# Side-chain changes in a nanobody against a Giardia protein

The target is a fibroblast growth factor family protein from Giardia, possibly just one domain of it, and the binder is a 116-residue nanobody. None of these binders has been made or assayed: all structures and outcomes are computed.

Target sequence: MIELANRALIRLRSCNTGKYLRIMRTGEVNATGGKGPDAVFIVHRIDANHIKLNSAESTKYWLRVDPNGEIHTDGNSGQASRFVVKHDSRFNISLSPVECLDWHLGATRTGVVPPCTNVTSGRDGRFIVERVESWPTNY

Starting nanobody: QVQLVESGGGLVQPRGSLRLSCAASGFTFYILQMSWYRQAPGKEREMVSTISLFGANINYSDSVKGRFTISRDNAKNTVYLHMNSLKPEDTAVYYCNAKYDKRSPWGQGTQVTVSS

Structure prediction before any mutation:
């Protein structure tokens, strides 16, 4: 999908909060973000259905799911940083760690990112993909 | 294919100021991190400052904090280093570097000389 093409810059808006998934400078992950820089991810496409998500502003941070379903941002090696993408529609997706397809990346109504074991395939486990195609030029 | 061209160096008196520029070209994708490094005669190249794609993450080496300011113009793929309160120990060749997937090759650099 062009929205999740390799090296695409995207934001993921939680269907549960209406706000954006982000990795803060500290490495904290939440779904209370606006359209700021810490909500921008670089898509790293592994194959047709598998991606990794790297913070565009803090490139040392990658979304990773540990064996207990908990979200971390350290490192990008191995299967723990890979997600299977499932489309509900062109822009509405769910993301499951490749090692457990019943788990989902998600957000509570308050914007907490819970362990992937605690997320359904409903609203709490769905995101709207928004491609970032222009940005302010001067910093 | 990727090229970096540093400019703006020169001879300046202590406590003087300079503005360095680095124009980057030849990329097929956006540049993530842009950086300034410097190398004094007989010393290893050292990091001076870095700036992220959207400027939310800026770092300075301790030796330049409060005196140097990094900025970037993403429309021109150009990074700047505004150097104030220059000291003789800032004398070096200054190099920029850019990262889009991998780090770019080094350019020729621009000489900054602060007279004693």
């Amino acid at each position: 999908m062009i929205e999740l093409a390799n090296r695409a810059l995207i934001r993921l808006r939680s269907c549960n909060t209406g706000k954006y998934l982000r990795i803060m400078r500290t490495g904290e992950v939440n779904a209370t973000g606006g359209k700021g820089p810490d909500a921008v991810f670089i898509v790293h496409r592994i194959d047709a259905n598998h991606i990794k998500l790297n913070s565009a502003e803090s490139t040392k941070y990658w979304l990773r799911v540990d064996p207990n379903g908990e979200i971390h941002t350290d490192g990008n090696s191995g299967q723990a940083s890979r997600f299977v993408v499932k489309h509900d529609s062109r822009f509405n997706i769910s993301l499951s760690p490749v090692e457990c397809l019943d788990w989902h990346l998600g957000a509570t109504r308050t914007g907490v990112v819970p362990p992937c074991t605690n997320v359904t395939s409903g609203r709490d486990g769905r995101f709207i993909v928004e491609r970032v195609e222009s940005w302010p030029t001067n910093y | 294919q990727v090229q970096l061209v540093e400019s703006g160096g020169g001879l300046v008196q202590p406590r003087g100021s300079l503005r360095l520029s680095c124009a980057a070209s030849g990329f097929t994708f956006y540049i993530l991190q842009m950086s300034w490094y410097r190398q004094a005669p007989g010393k290893e190249r050292e990091m001076v400052s870095t700036i992220s794609l959207f400027g939310a993450n800026i770092n300075y080496s301790d030796s330049v904090k409060g005196r140097f300011t990094i900025s970037r113009d993403n429309a021109k793929n150009t990074v700047y280093l505004h150097m104030n309160s220059l000291k003789p120990e800032d004398t070096a060749v200054y190099y920029c570097n850019a990262k889009y997937d991998k780090r770019s090759p080094w350019g020729q650099g621009t000489q900054v000389t602060v007279s004693s």

Numbering is sequential along each chain and follows no antibody scheme.

In the starting design, CDR1 lies against the target's strands: Phe29 rests on Arg7, Tyr30 hydrogen-bonds to the Arg7 backbone and touches Leu9, and Leu32 meets Ile42. From CDR3, Asp101 forms a salt bridge with the same arginine.

CDR2 gathers around the target's loop residue Glu57, which hydrogen-bonds with the binder's Ser52, Phe54, Ala56 and Asn57. The last two also reach the target's Arg25. Framework residues Arg72 and Asn74 make backbone hydrogen bonds with Tyr139 and Thr137 in the target's C-terminal tail.

Each design below is made from the running best and compared with it.

## Design 1: F54R

With F54R, the modelled interface deteriorates sharply. The binder's Phe54, in CDR2, lies against the target's Pro37, Val40, Glu57, Trp135 and Tyr139, and its backbone bonds to Glu57. With arginine there, no reliable binding pose emerges. Although a glutamate is close, this patch is mostly nonpolar and probably suits a flat ring better than a flexible, charged chain.

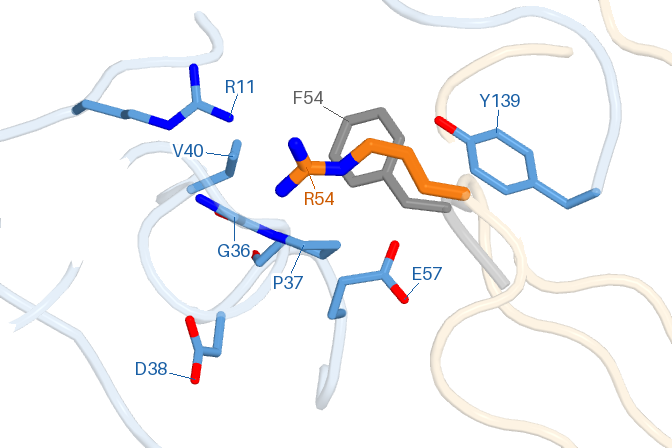
F54R laid onto the earlier pose, with the old side chain gray, the new one orange and target residues, including Pro37, Val40, Glu57 and Tyr139, blue. These views use one predicted model apiece and draw its polar contacts as dashes; only those that persist from model to model count as bonds in the text.

## Design 2: Y30E/N57D

Y30E/N57D also makes the modelled interface deteriorate greatly, and the binder's placement becomes uncertain. Glutamate removes the CDR1 ring that covers the target's Leu9. In CDR2, Asn57 hydrogen-bonds to the target's Arg25, Ser58 and Glu57 backbone, and aspartate has no amide to donate such bonds. Either change, or both, could be responsible.

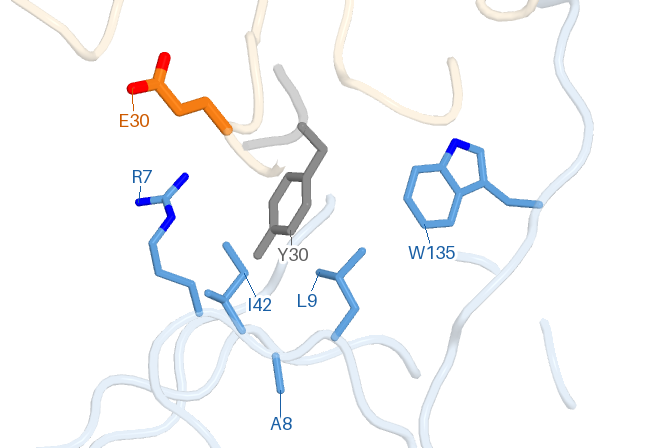
Y30E laid onto the earlier pose, near the target's Arg7, Leu9, Ile42 and Trp135.

## Design 3: G55I

G55I brings a large deterioration in the modelled interface. The binder's Gly55 only grazes the target's Glu57 and Tyr139, yet the isoleucine version finds no dependable pose. Glycine can adopt backbone angles that are difficult for other residues, so a branched side chain may distort the CDR2 turn or simply lack room.

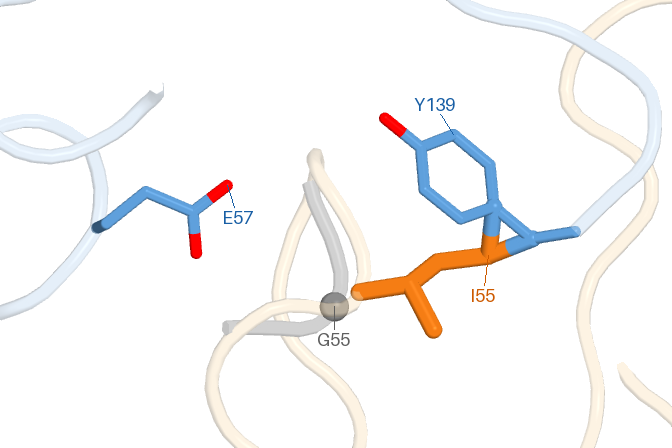
G55I beside the target's Glu57 and Tyr139.

## Design 4: G55N

Under G55N the modelled interface deteriorates, though less severely than with isoleucine. Again the binder cannot be placed with confidence. Asparagine tolerates glycine-like turn geometry better than isoleucine does, which may explain the smaller penalty, but neither matches glycine beside the target's Glu57.

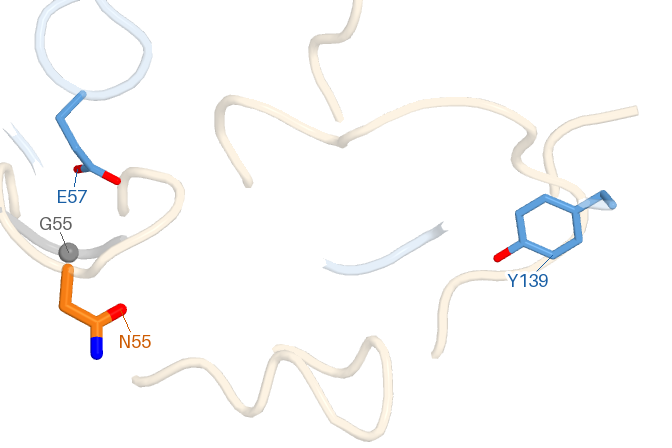
G55N with the target's Glu57 and Tyr139.

## Design 5: S52V

The modelled interface deteriorates heavily with S52V. The binder's Ser52, in CDR2, hydrogen-bonds to the target's Glu57, whereas the valine design has no trustworthy pose. Beyond removing a hydroxyl, valine puts a branched, greasy group next to the glutamate, and that added bulk may be what the site cannot accommodate.

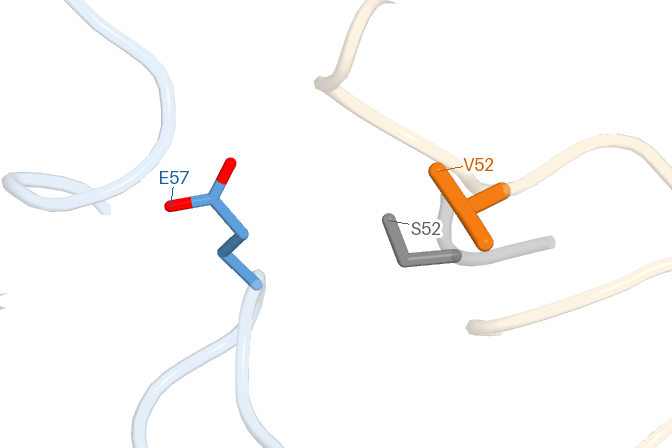
S52V next to the target's Glu57.

## Design 6: K99D/K102D

K99D/K102D leaves the modelled interface about level. In CDR3, position 99 brushes the target's Thr59 as either lysine or aspartate, and position 102 has no lasting contact in either form. The binder's Tyr30 loses its hydrogen bond to the target's Arg7 backbone. Reversing both charges seems to matter little overall, and the starting design remains the running best.

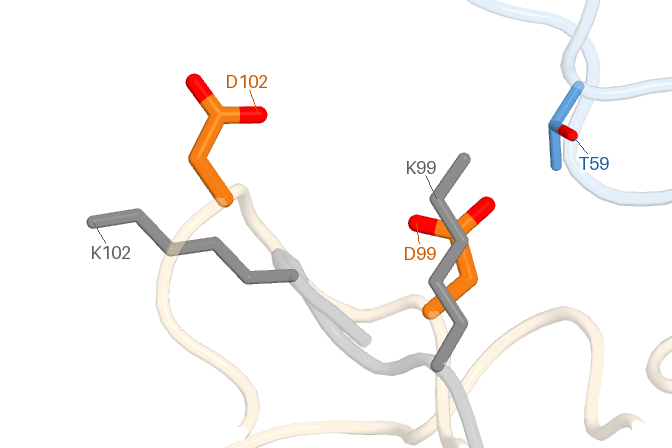
K99D/K102D, with the target's Thr59.

## Design 7: L53Y

With L53Y comes a steep deterioration of the modelled interface. The binder's Leu53, in CDR2, makes only glancing contact with the target's Leu9, Ala56, Glu57 and Tyr139. Tyrosine leaves the pose unresolved. Light contact need not mean spare room, and the longer, rigid ring probably crowds these neighbors.

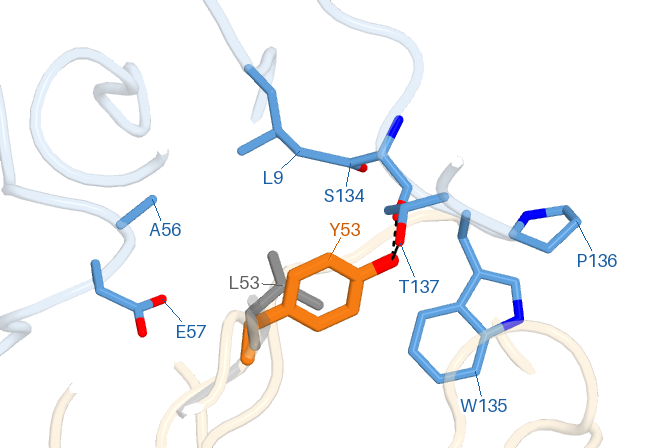
L53Y among the target's Leu9, Ala56, Glu57 and Trp135.

## Design 8: Y30F

For Y30F, the modelled interface deteriorates drastically and no convincing pose remains. Phenylalanine keeps the ring that meets the target's Leu9 but lacks the hydroxyl that bonds to the Arg7 backbone. The hydroxyl therefore appears important. That one bond may not be the whole explanation, since design 6 loses it with no net cost.

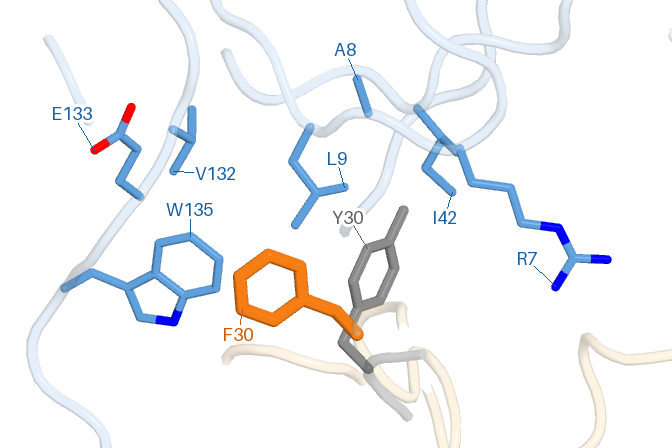
Y30F near the target's Arg7, Leu9, Ile42 and Trp135.

## Design 9: F29Y

F29Y improves the modelled interface and becomes the running best. The new CDR1 tyrosine rests on the target's Arg7, just as phenylalanine does. Elsewhere, the binder's Phe54 gains contact with the target's Pro136, while Ile51 leaves Tyr139, and Asn74 and Ala75 stop packing against Thr137. A more polar ring may suit the arginine, but the contacts do not clearly explain the gain.

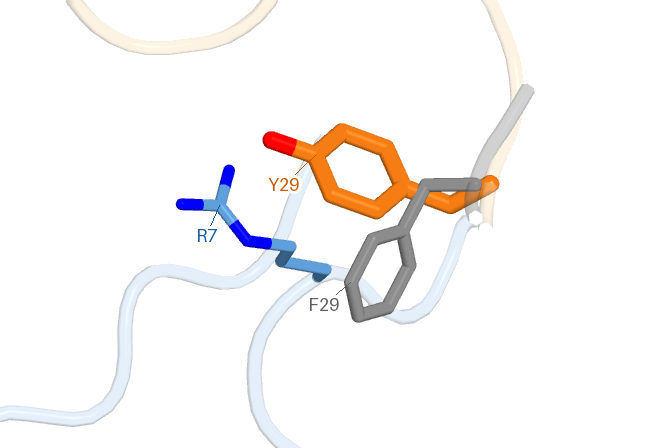
F29Y against the target's Arg7.

## Design 10: Y29D

With Y29D, the modelled interface improves again, and aspartate is carried forward. Ring packing on the target's Arg7 gives way to a salt bridge, and the binder's Tyr30 adds a backbone hydrogen bond to that arginine. The binder's Ile51 and Asn74 recover their packing on the target's tail, while Phe54 loses Pro136 and Asp101 loses its own bridge to Arg7. A short acid in CDR1 appears to suit the positive charge better than either ring.

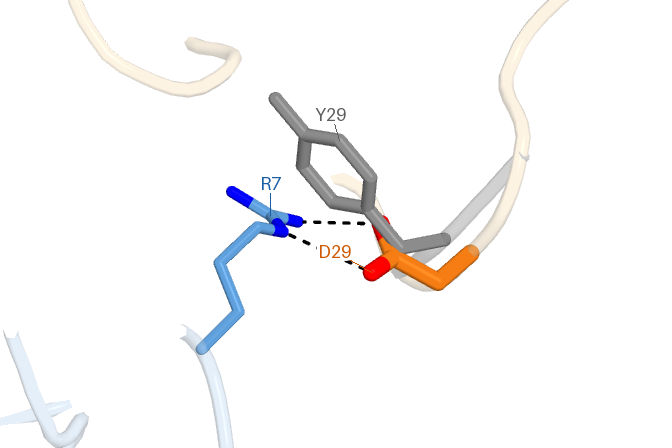
Y29D facing the target's Arg7.

## Design 11: I51Y

I51Y causes the modelled interface to deteriorate severely. The binder's Ile51, at the base of CDR2, leans on the target's Tyr139, and with tyrosine there the binder has no well-defined placement. This position usually also packs into a nanobody's own body, so a larger ring may disturb the loop's footing.

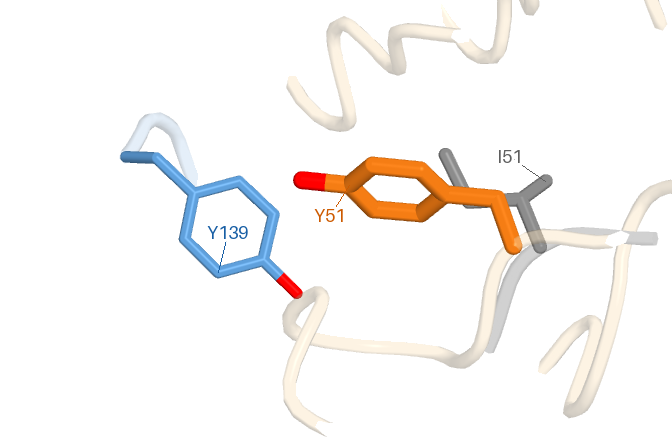
I51Y beside the target's Tyr139.

## Design 12: D29V/Y30D

D29V/Y30D leads to a major deterioration of the modelled interface, with no credible pose. Valine cannot form the salt bridge to the target's Arg7, and aspartate gives up the Tyr30 ring that packs against Arg7 and Leu9. Moving the acid along by one position evidently does not preserve the CDR1 arrangement, though the two changes cannot be judged separately.

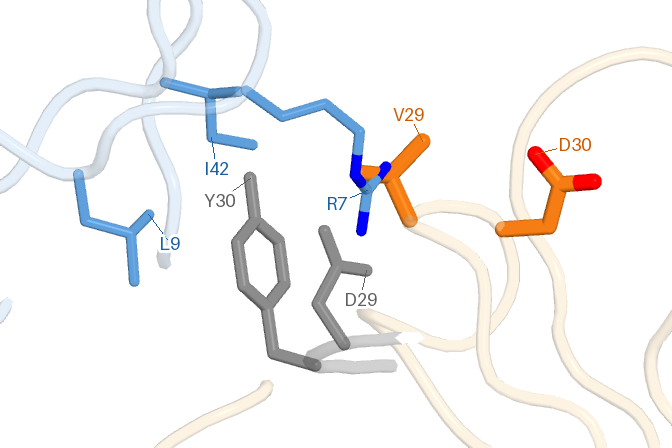
D29V/Y30D laid onto the earlier pose, near the target's Arg7, Leu9 and Ile42.

## Design 13: Q33D

The modelled interface improves with Q33D, which joins the running best. The binder's Gln33, in CDR1, has no stable target contact, and aspartate just reaches the target's Thr59. Meanwhile the binder's Asp101 regains its salt bridge with Arg7. So light a touch hardly explains the gain, which may come indirectly from how the loops settle.

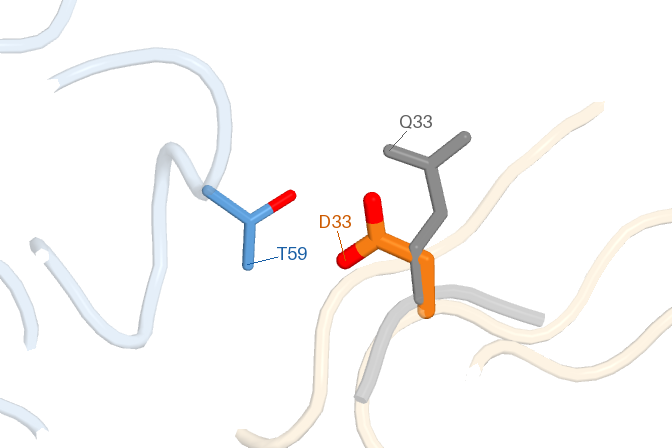
Q33D near the target's Thr59.

## Design 14: S52G/K99L

S52G/K99L improves the modelled interface, and both changes are kept. Glycine gives up the serine's hydrogen bond and packing with the target's Glu57. In CDR3, Lys99 by now both bonds to and packs against the target's Thr59, and leucine retains only the packing.

The binder's Asp33 also settles against Thr59, and its Ala56 and Asn57 gain backbone hydrogen bonds to the target's Arg25 and Glu57, respectively. Its Ile51 and Phe54 lose their packing on Tyr139, and Asn57 loses its side-chain bond to Arg25.

Glycine may let the CDR2 backbone fit more closely, consistent with valine's poor showing there, and leucine may suit the threonine's methyl group. Neither change can be credited alone.

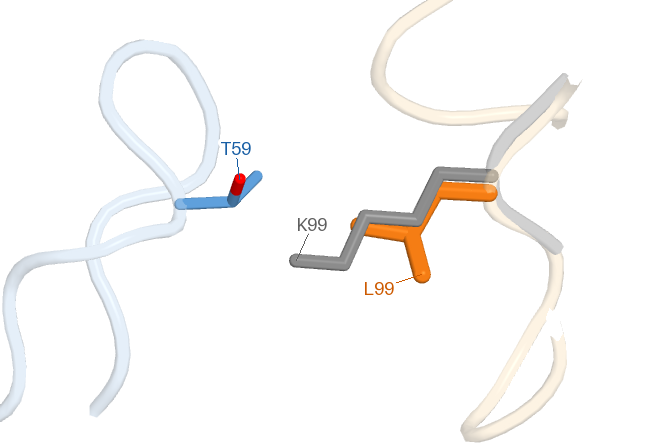
K99L against the target's Thr59.

## Design 15: I58F

With I58F the modelled interface deteriorates. Neither isoleucine nor phenylalanine at this CDR2 position keeps in contact with the target, so the contacts offer no explanation. An effect on the loop's own shape is possible.

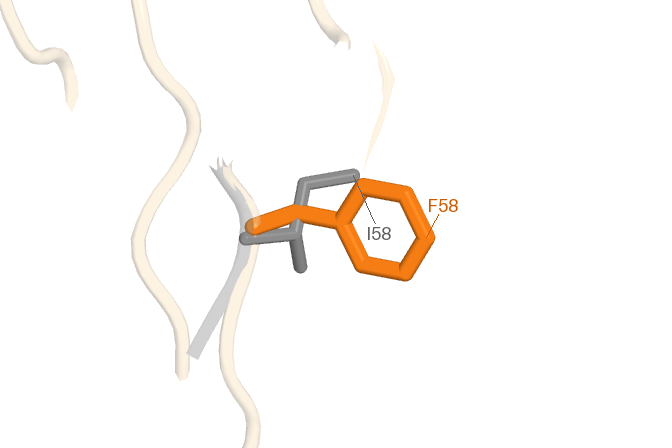
I58F, with no target residue close enough to be drawn.

## Design 16: I51L/F54W

Under I51L/F54W, the modelled interface deteriorates dramatically and the pose becomes unreliable. The binder's Ile51 now only skims the target's Tyr139, while Phe54 fits against Pro37, Val40, Glu57 and Trp135. Tryptophan may be too large for that patch, or leucine may alter the base of CDR2; this pairing cannot tell us which.

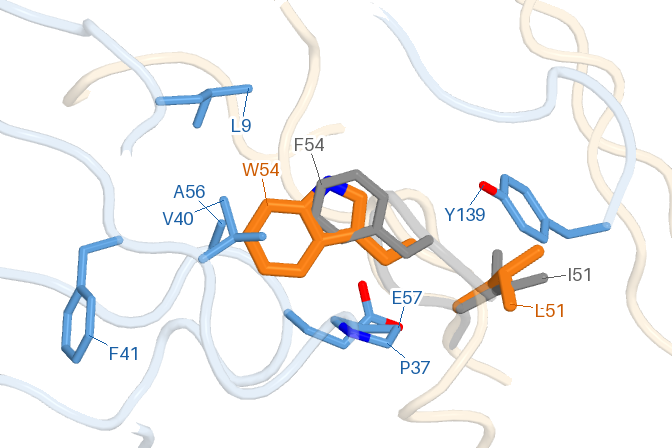
I51L/F54W laid onto the earlier pose, near the target's Pro37, Val40, Glu57 and Tyr139.

## Design 17: Y30S

Y30S produces a large deterioration in the modelled interface, leaving no secure pose. In the running best, the binder's Tyr30 makes two hydrogen bonds with the target's Arg7 and packs against Arg7, Leu9 and Trp135. Serine has a hydroxyl but lacks the ring's reach and surface. Taken with Y30F, this suggests that the site needs ring and hydroxyl together.

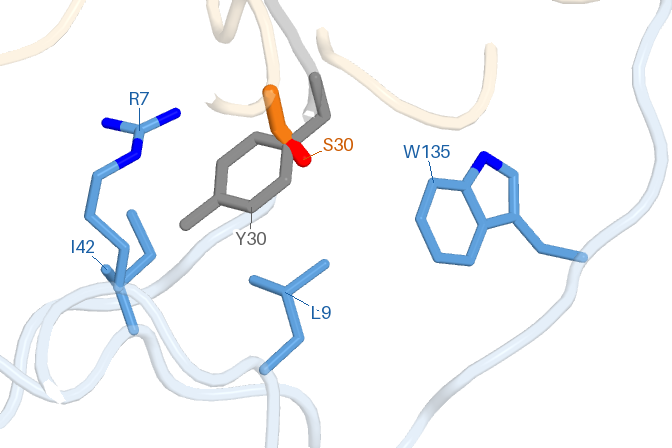
Y30S laid onto the earlier pose, near the target's Arg7, Leu9, Ile42 and Trp135.

## The final design

The best overall is design 14, which differs from the start by F29D/Q33D/S52G/K99L. Its modelled interface is greatly improved over the starting one, and its pose is predicted with confidence.

Final nanobody: QVQLVESGGGLVQPRGSLRLSCAASGFTDYILDMSWYRQAPGKEREMVSTIGLFGANINYSDSVKGRFTISRDNAKNTVYLHMNSLKPEDTAVYYCNALYDKRSPWGQGTQVTVSS

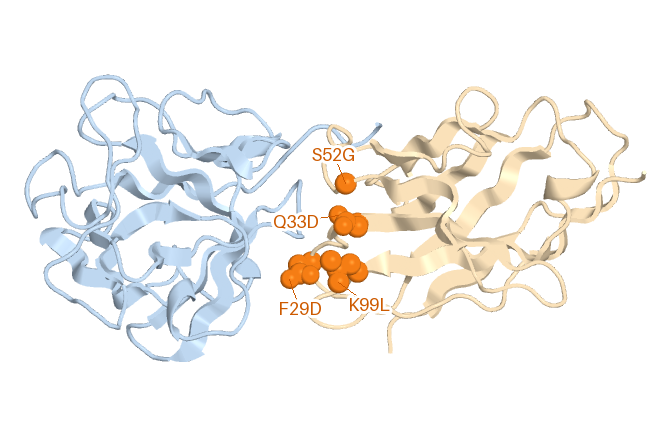
The whole final complex, with the target pale blue, the binder pale orange and side chains that differ from the start as orange spheres.

## What this target wants from a binder

Around the target's Arg7, the predictions favor acids alongside aromatic rings. The binder's Asp29 and Asp101 form salt bridges with it, Tyr100 packs against it, and Tyr30 bonds to it while covering Leu9 and Trp135. Every design that replaces Tyr30 fares far worse.

Around the target's Glu57, they favor a compact CDR2 that hydrogen-bonds through the backbone of positions 53 to 57. That means glycine at 55, a very small residue at 52, and Phe54 against the target's Pro37, Val40 and Trp135. The binder's Asn57 adds a bond to the target's Ser58.

At the target's Thr59, the favored combination is a short hydrogen-bonding Asp33 with nonpolar Leu32 and Leu99, although Leu99 is tested only together with Gly52. Framework residues Arg72, Asn74 and Ala75 hold the target's tail, but no design varies them.

The predictions disfavor extra bulk in CDR2 at positions 51, 52, 53, 55 and 58, even where the existing residue makes little contact. They also argue against arginine at 54 and against removing either the ring or the hydroxyl of Tyr30.